# Side-chain changes in a nanobody against a DUF697 domain-containing protein

The nanobody covered a largely helical, nonpolar surface on a DUF697 domain-containing protein from Crenobacter. Alanines and glycines made up much of this surface, with leucines, aromatic residues and a loop alongside. All three of the binder's complementarity-determining regions (CDRs) and part of its framework made contact.

Target sequence: MNVPVPLPDLDALRAECRAMVRRRAALSASVAVVPLPGVDVATDLTLLMELIPAITLRFGLTPQQIDGLPLEKQALVYGVVKKAGSLLIGRVVTQELLLTVLKKVGVRLTVKQVARFVPVLGQAAAAGLSYGAMVYLGHTHIEHCYRVARALREGHD

Starting nanobody: QVQLVESGGGSVQAGGSLRLSCAASGNTSSILSMGWFRQAPGKEREGVAALVPAIDKPYYADSVKGRFTVSLDNAKNTVYLQMNSLKPEDTALYYCAALALVPDDGGDGGQIYLYWGQGTQVTVSA

The two are predicted to dock like this:
């Protein structure tokens, strides 16, 4: 009756999560209207509020999951998080936190330059920006989770 | 990081056709959208057509809708503008542009850049 439970294949998990991010990014891009930071974020925030915790849970790195680890493993997690520069692992995901992370995807285009776009090209820019930000943020978070999960299995960073 | 090179401009009679090409090189995976702008003498630069590669969705200005078609050849990293039923009003210098997200080194941030080509002249005679 004692059947070993195999550890998830981290490479497969990463690939599955990356695909999930791409599907959500395409959805966000399809409904994007205005290419201005902070104007059409409601859809992005709604999707990220679901997406980011789901990824974290699958890697075993929610705050509750980390709290269940031995103190030595908790220290390893936070050491890797600090070295990787993650703002998301080990924290409760809120809209304010996600807005902070979205702002780190910075823009060189000023609001004034973007407003000069003809409406059709403004929509193309909005769709591209929505897709790019979602994919970049989602994939960056996946890589942070992967790094931490790998460190936990190997016992060192 | 992204370089854009236009070609295909020239002179045609009204009602004629031209096909513009914009070859992208460098960090082309960072490109989020590509488009065509034009500037006639004494006028402001205006958007003509654009494409979002990830969802293969084209966008057109009303003045060219039905006459111009934007498309992408992923294998060549090249965006085309097929211009049909050309009018003298289409005479302009045509620019390719690309919007890209370039990640920051070692961080979880990034920056948005707008890259421009050198332009290719289109002249349509009455």
């Amino acid at each position: 009756m004692n059947v070993p439970v195999p550890l998830p294949d981290l490479d497969a998990l990463r690939a599955e999560c990356r695909a999930m991010v791409r599907r959500r990014a395409a959805l966000s891009a399809s409904v994007a209207v205005v290419p201005l930071p902070g104007v059409d974020v409601a859809t992005d925030l709604t999707l990220l509020m679901e997406l980011i915790p789901a990824i974290t849970l699958r890697f075993g790195l929610t705050p509750q999951q980390i709290d269940g680890l031995p103190l030595e493993k908790q220290a390893l997690v936070y050491g890797v998080v600090k070295k990787a520069g993650s703002l998301l692992i080990g924290r409760v995901v809120t809209q304010e936190l996600l807005l902070t992370v979205l702002k780190k995807v910075g823009v060189r285009l000023t609001v004034k330059q973007v407003a000069r776009f003809v409406p059709v090209l403004g929509q193309a820019a909005a769709a591209g920006l929505s897709y790019g930000a979602m994919v970049y943020l989602g994939h960056t978070h996946i890589e942070h989770c992967y790094r931490v999960a790998r460190a936990l299995r190997e016992g060192h960073d | 990081q992204v370089q854009l090179v236009e070609s295909g401009g020239g002179s045609v009679q009204a009602g004629g056709s031209l096909r513009l090409s914009c070859a992208a090189s460098g960090n082309t995976s960072s490109i989020l959208s590509m488009g065509w702008f034009r500037q006639a003498p004494g006028k402001e630069r205006e958007g003509v057509a654009a494409l979002v590669p990830a969802i293969d969705k084209p966008y057109y200005a009303d003045s060219v809708k039905g006459r111009f078609t934007v498309s992408l050849d992923n294998a060549k990293n090249t965006v085309y503008l097929q211009m049909n039923s050309l009018k003298p009003e289409d005479t302009a210098l045509y620019y390719c542009a690309a919007l890209a997200l370039v990640p920051d080194d070692g961080g979880d941030g990034g920056q948005i850049y707008l890259y421009w080509g050198q332009g290719t002249q289109v002249t349509v005679s009455a």

Every structure and outcome here was predicted by computation, and none was measured in a laboratory. Each candidate was compared with the parent, the best design up to that point. All changes were in the binder, and numbering is sequential along each chain rather than by an antibody scheme.

## Tyr59Arg + Asp104Leu + Asp108Glu

After Tyr59Arg + Asp104Leu + Asp108Glu, the nanobody was predicted to bind far more loosely. In the parent, CDR2 Tyr59 lay against target Gln123 and Ala124, while both CDR3 aspartates only grazed the surface. The candidate had no reliable pose, so lost aromatic packing was only a possible cause.

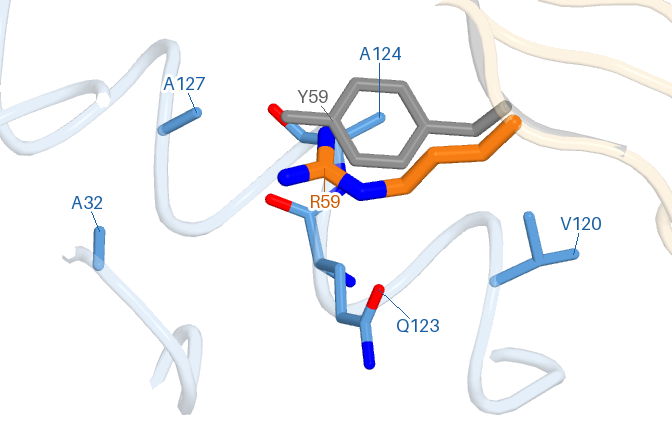
Tyr59Arg overlaid on the parent's pose near target Gln123 and Ala124, with the old side chain gray, the new one orange and target residues blue. Only one of the repeated predictions is pictured each time, with dashes for its possible hydrogen bonds; the discussion ignores those that don't recur across predictions.

## Val52Met + Gly110Glu

Val52Met + Gly110Glu was expected to weaken binding greatly. Binder Val52 had touched target Ala124, and binder Gly110 had shared a backbone hydrogen bond with target Gly106. The larger side chains may have crowded these sites, but the complex could not be modelled with confidence.

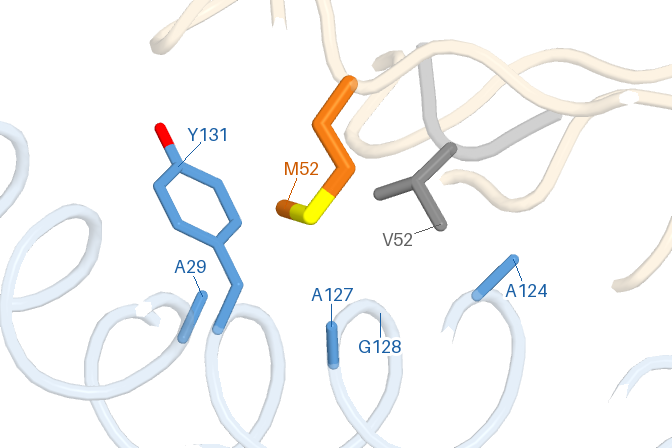
Val52Met with target Ala124, Ala127 and Tyr131.

## Asp108Leu + Gly110Asp + Ile112Lys

The predicted effect of Asp108Leu + Gly110Asp + Ile112Lys on binding was strongly negative. No dependable pose emerged. The parent's Ile112 had rested on target Val107 and Leu129, nonpolar neighbours that would probably accommodate a charged lysine poorly.

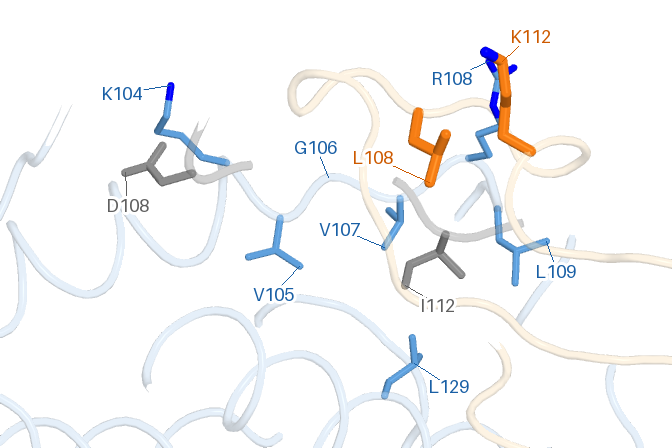
Ile112Lys and Asp108Leu overlaid on the parent's pose near target Lys104, Val107, Arg108 and Leu129.

## Ala50Pro + Tyr59Met + Tyr113Ile

With Ala50Pro + Tyr59Met + Tyr113Ile, modelled binding was much looser, and the binder's placement became uncertain. Binder Ala50 had contacted target Leu121, whereas binder Tyr113 had no stable partner. Proline may have distorted the strand entering CDR2, and the Tyr59 ring was again removed.

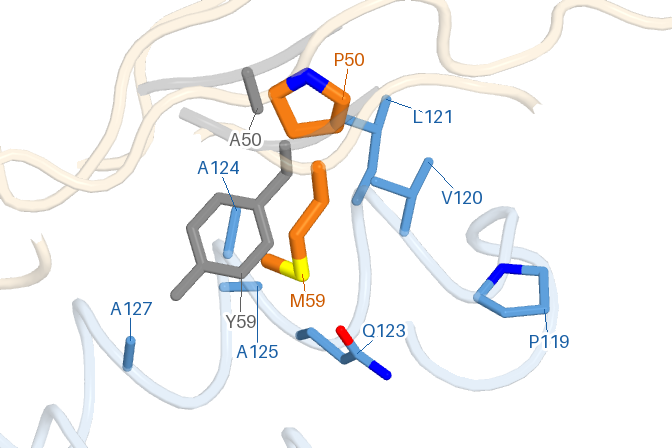
Tyr59Met and Ala50Pro overlaid on the parent's pose near target Leu121, Gln123 and Ala124.

## Leu32Tyr + Ala50Ile + Leu99Trp

Leu32Tyr + Ala50Ile + Leu99Trp was predicted to weaken binding sharply. The parent's Leu32 lay over target Gly128, Leu129 and Gly132, and its Leu99 met target Ala125 and Leu129. Three enlarged side chains may have held the binder off this helix, although no trustworthy pose was available to confirm it.

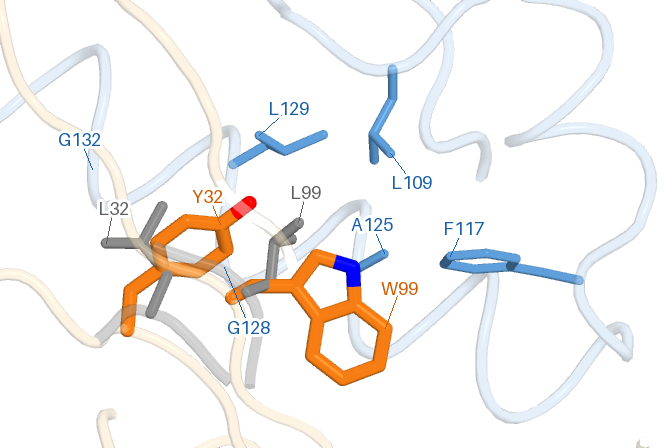
Leu32Tyr and Leu99Trp overlaid on the parent's pose near target Ala125, Gly128, Leu129 and Gly132.

## Leu32Tyr + Ser33Asn

The computed effect of Leu32Tyr + Ser33Asn on binding was strongly negative, and the pose was again unresolved. Binder Ser33 had only brushed target Ala124 and Ala125. Both CDR1 changes added bulk and polar groups, plausibly a poor match for a close, nonpolar surface.

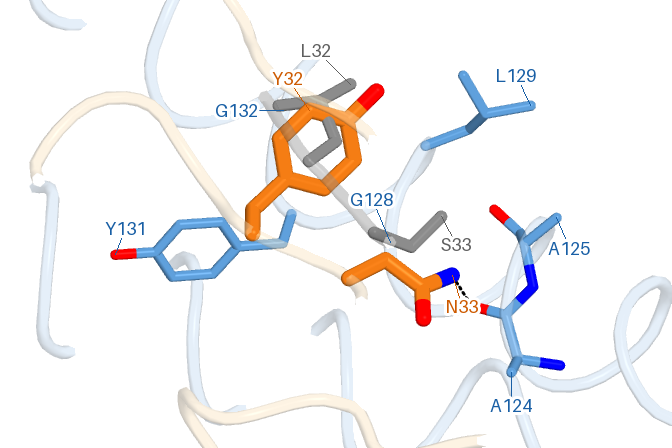
Leu32Tyr and Ser33Asn with target Ala124, Ala125, Gly128 and Leu129.

## Leu32Met + Ser33Val + Ile112Val

After Leu32Met + Ser33Val + Ile112Val, the nanobody was predicted to bind more tightly. Met32 kept the leucine's contacts, and Val33 packed against target Phe117 and Ala124. Val112 shifted to target Leu109 and Val111, giving up a backbone hydrogen bond to target Arg108.

Binder Phe37 and Leu99 also reached target Phe117. Better burial of that ring may have outweighed a new, unfavorable approach of binder Arg45 to target Arg116. All three changes were carried forward.

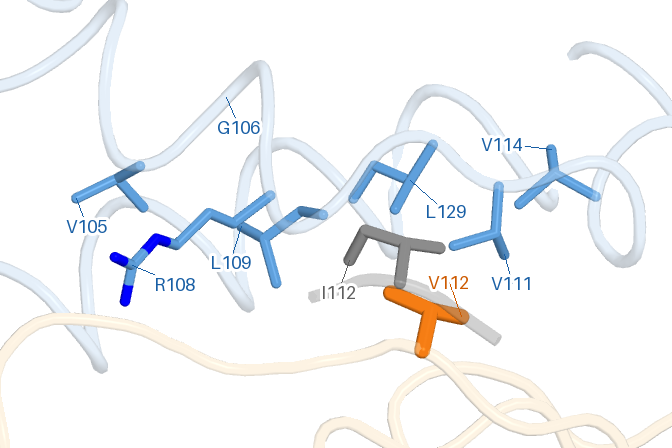
Ile112Val with target Arg108, Leu109, Val111 and Leu129.

## Met32Leu + Asp108Tyr

Met32Leu + Asp108Tyr was expected to strengthen binding. The restored Leu32 touched the same residues as methionine. Binder Asp108 had formed a salt bridge with target Arg108 and a backbone hydrogen bond to target Tyr136. Tyr108 instead hydrogen-bonded to the backbone of target Leu87 and settled among target Leu87, Val101, Lys104, Thr140 and His144.

A ring with a hydroxyl tip plausibly suited this partly polar pocket, although binder Leu101 lost contact with target Tyr136. This candidate became the parent.

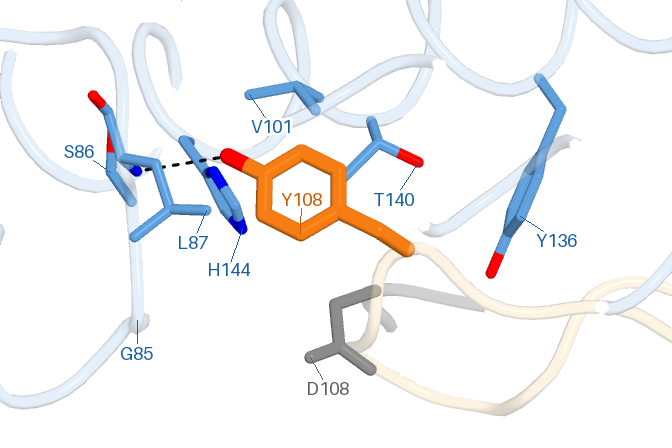
Asp108Tyr with target Leu87, Val101, Thr140 and His144.

## Val33Tyr + Ala54Phe + Gly110Glu

The modelled effect of Val33Tyr + Ala54Phe + Gly110Glu on binding was strongly negative. Binder Val33 had met target Ala124, and binder Ala54 had met target Tyr131. Rings may not have fitted there, and position 110 was again acidic, but without a credible pose the cause remained open.

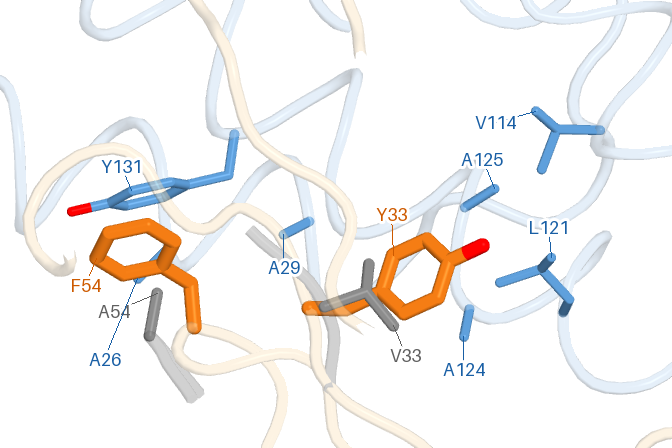
Val33Tyr and Ala54Phe overlaid on the parent's pose near target Ala124 and Tyr131.

## Leu32Gly + Pro103Tyr

After Leu32Gly + Pro103Tyr, predicted binding was looser. Gly32 retained only a faint contact with target Gly128, while Tyr103 leaned on target Tyr136 as proline had. Uncovering the helix beneath the leucine seemed the likelier cost.

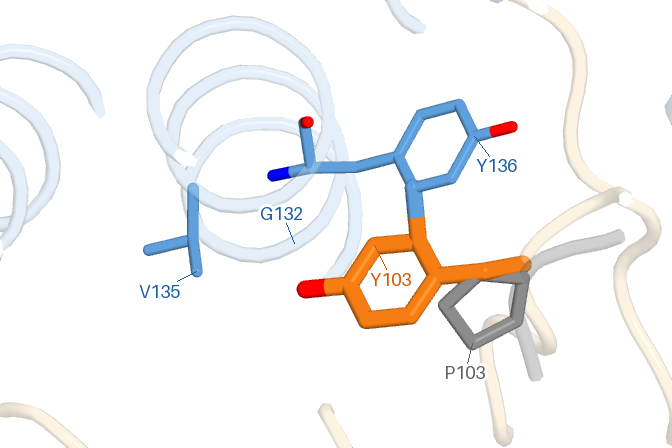
Pro103Tyr with target Gly132, Val135 and Tyr136.

## Val52Ile + Gly106Ile + Gly110Leu

Val52Ile + Gly106Ile + Gly110Leu was expected to weaken binding. Ile52 exchanged target Ala124 for Ala127, Ile106 found no steady partner, and Leu110 reached target Val105 and Tyr136. Binder Tyr108 lost target His144, suggesting that the added bulk displaced CDR3.

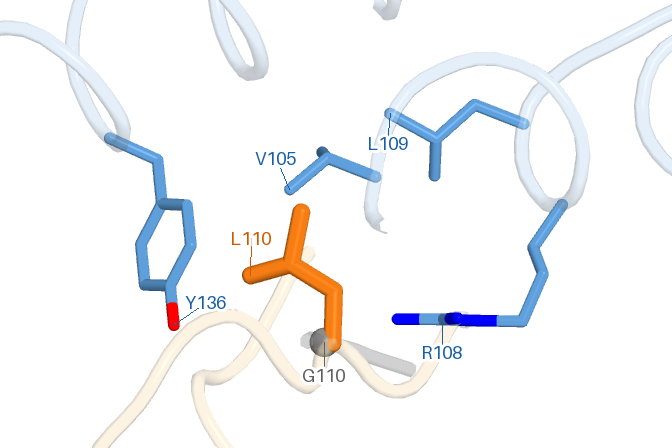
Gly110Leu with target Val105, Arg108, Leu109 and Tyr136.

## Gly110Ala + Gln111His + Tyr113Glu

The predicted effect of Gly110Ala + Gln111His + Tyr113Glu on binding was positive. Two marginal contacts became closer packing: Ala110 against target Tyr136, and His111 against target Arg108. Glu113 only skimmed target Gln113.

Binder Leu101 regained target Tyr136, and framework Trp116 met target Arg116. In exchange, binder Leu99 lost target Ala125, and binder Gly107 lost its backbone hydrogen bond to target Tyr136. A methyl group and a compact ring may have filled gaps without crowding the loop. All three changes were kept.

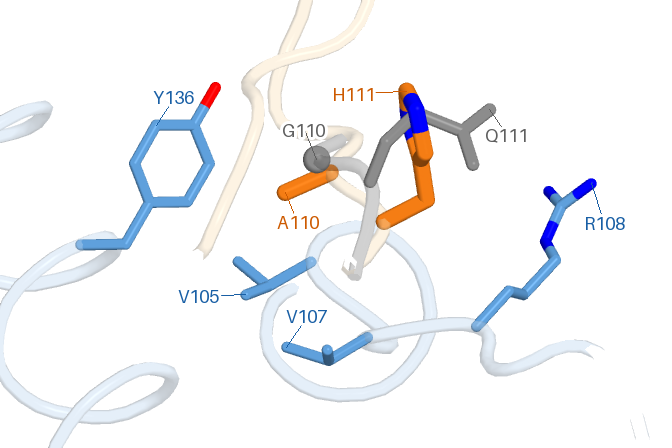
Gly110Ala and Gln111His with target Arg108 and Tyr136.

## Ala50Tyr + Glu113His

With Ala50Tyr + Glu113His, the nanobody was predicted to bind more loosely. Tyr50 touched target Val120 as well as Leu121, while His113 made no lasting contact. Binder Val33, Phe37 and Leu114 lost target Phe117, Arg116 and Gln113, respectively, as though the tyrosine had propped that side of the interface open.

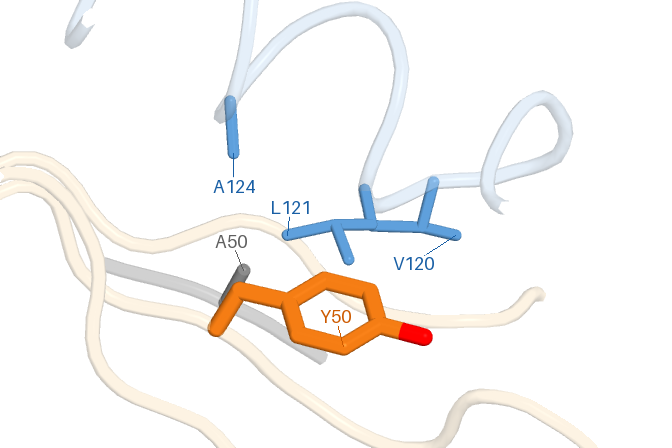
Ala50Tyr with target Val120, Leu121 and Ala124.

## Ile55Leu + Tyr59Arg + Leu114Phe

Ile55Leu + Tyr59Arg + Leu114Phe was computed to weaken binding. Leu55 kept target Ala26 and Ala29 but lost Ser30, and Arg59 retained the tyrosine's partners. Phe114 gained target Arg116 as binder Trp116 lost it. These small exchanges did not clearly explain the result.

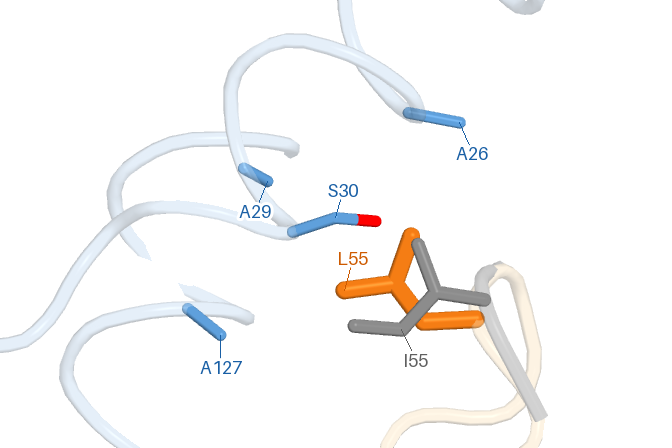
Ile55Leu with target Ala26, Ala29 and Ser30.

## Tyr59Lys + Leu101Trp

The expected effect of Tyr59Lys + Leu101Trp on binding was strongly negative. Lys59 replaced aromatic packing with a hydrogen bond to target Gln123. Trp101 left target Tyr136 for Leu109 and Ala133, while staying on target Gly132. Lost nonpolar cover or excess bulk over the helix could have been responsible.

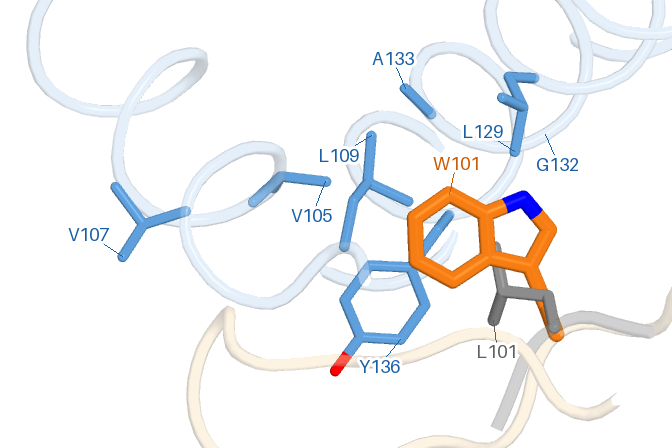
Leu101Trp with target Leu109, Gly132, Ala133 and Tyr136.

## Gly106Asp + Tyr108Ser + Ala110Pro

After Gly106Asp + Tyr108Ser + Ala110Pro, the nanobody was predicted to bind about as before, and the parent was retained. Ser108 gave up the tyrosine's pocket but made a backbone hydrogen bond to target Arg108. Pro110 touched target Leu109 in addition to Tyr136, and Asp106 had no stable partner.

Binder Leu32 and Leu101 lost packing, while binder Val52 gained target Ala127. Proline may have compensated by stiffening the loop, but the contacts alone did not explain the even outcome.

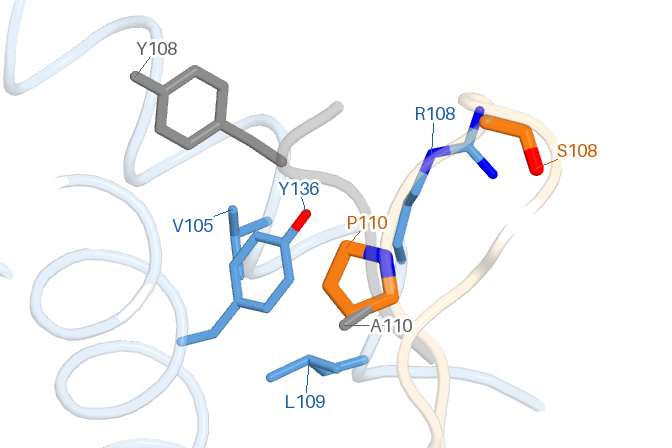
Tyr108Ser and Ala110Pro near target Arg108, Leu109 and Tyr136, with the parent overlaid on the new pose.

## Ile55Trp + Tyr108His + Leu114Tyr

Ile55Trp + Tyr108His + Leu114Tyr was expected to weaken binding greatly. His108 lost the pocket and only grazed target Lys104. Trp55 spread onto target Ala127 and Tyr131, and Tyr114 traded target Gln113 for Val114. Binder Phe37 and Trp116 both lost target Arg116. Because the serine candidate had tolerated leaving the pocket, that loss was probably not the whole cause.

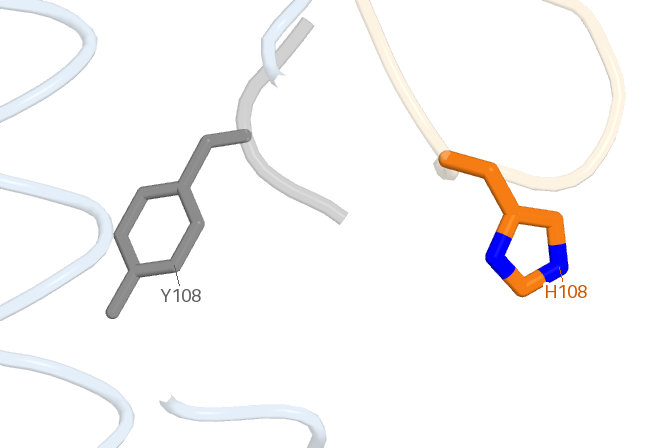
Tyr108His with the parent overlaid on the new pose and no target residue near enough to draw.

## Ala110Tyr + Val112Asn + Glu113Lys

The predicted effect of Ala110Tyr + Val112Asn + Glu113Lys on binding was negative. Tyr110 added contacts with target Val105, Val107 and Ala133, but Asn112 lost target Leu129, and Lys113 remained peripheral. Binder Leu99 regained target Ala125, while binder Val33 lost target Phe117. Placing a polar amide among leucines may have cost more than the tyrosine supplied.

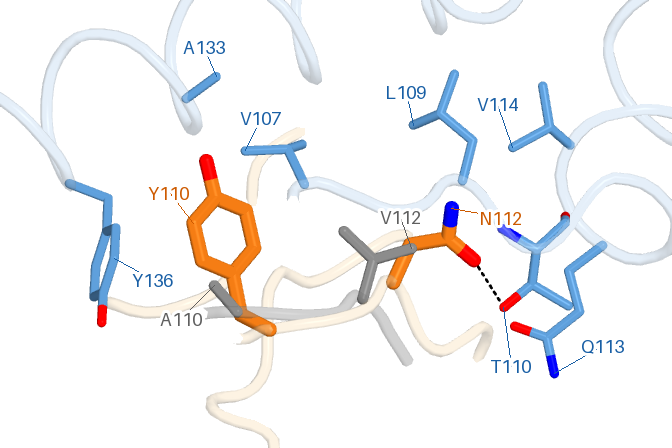
Val112Asn and Ala110Tyr with target Val107, Leu109, Ala133 and Tyr136.

## Ser33Val + Asp108Tyr + Gly110Ala + Gln111His + Ile112Val + Tyr113Glu

The best design carried these six net changes. Its interface was modelled with confidence, and its predicted binding was far better than that of the starting nanobody.

Final nanobody: QVQLVESGGGSVQAGGSLRLSCAASGNTSSILVMGWFRQAPGKEREGVAALVPAIDKPYYADSVKGRFTVSLDNAKNTVYLQMNSLKPEDTALYYCAALALVPDDGGYGAHVELYWGQGTQVTVSA

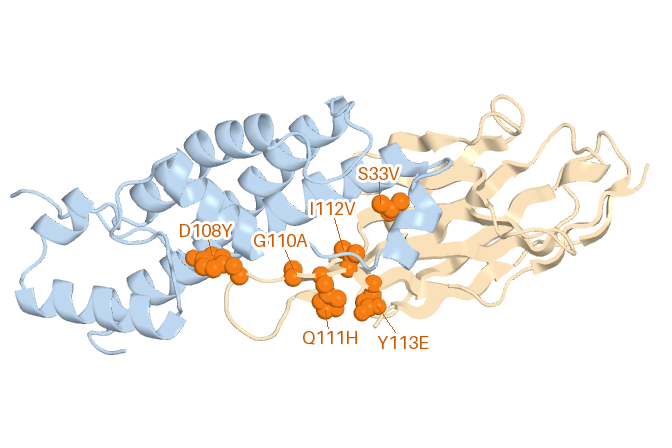
The whole final complex, with the target pale blue, the binder pale orange and side chains that differ from the start as orange spheres.

## What the predictions favored

Because changes always came in groups, preferences at single positions remained inferences. Over the target's helical surface from Phe117 to Tyr136, the predictions favored small or medium nonpolar binder residues: Leu32, Val33, Ala50, Val52, Ala54, Leu99 and Leu101. Binder Phe37, Ile55, Tyr59, Leu114 and Trp116 extended this packing.

In CDR3, they favored a compact residue at 110 against target Tyr136, histidine at 111 against target Arg108, and an aliphatic residue at 112 against target Leu109 and Leu129. Tyrosine at 108 suited the pocket beside target Leu87, although a loop containing Ser108 and Pro110 did about as well.

The predictions disfavored every candidate that replaced binder Tyr59, put an aromatic ring at 32, 33, 50, 54, 99 or 101, placed an acidic or bulky residue at 110, or made 112 polar. Larger side chains often gained contacts locally while others were lost, so a close fit across the whole surface appeared to matter more than added bulk.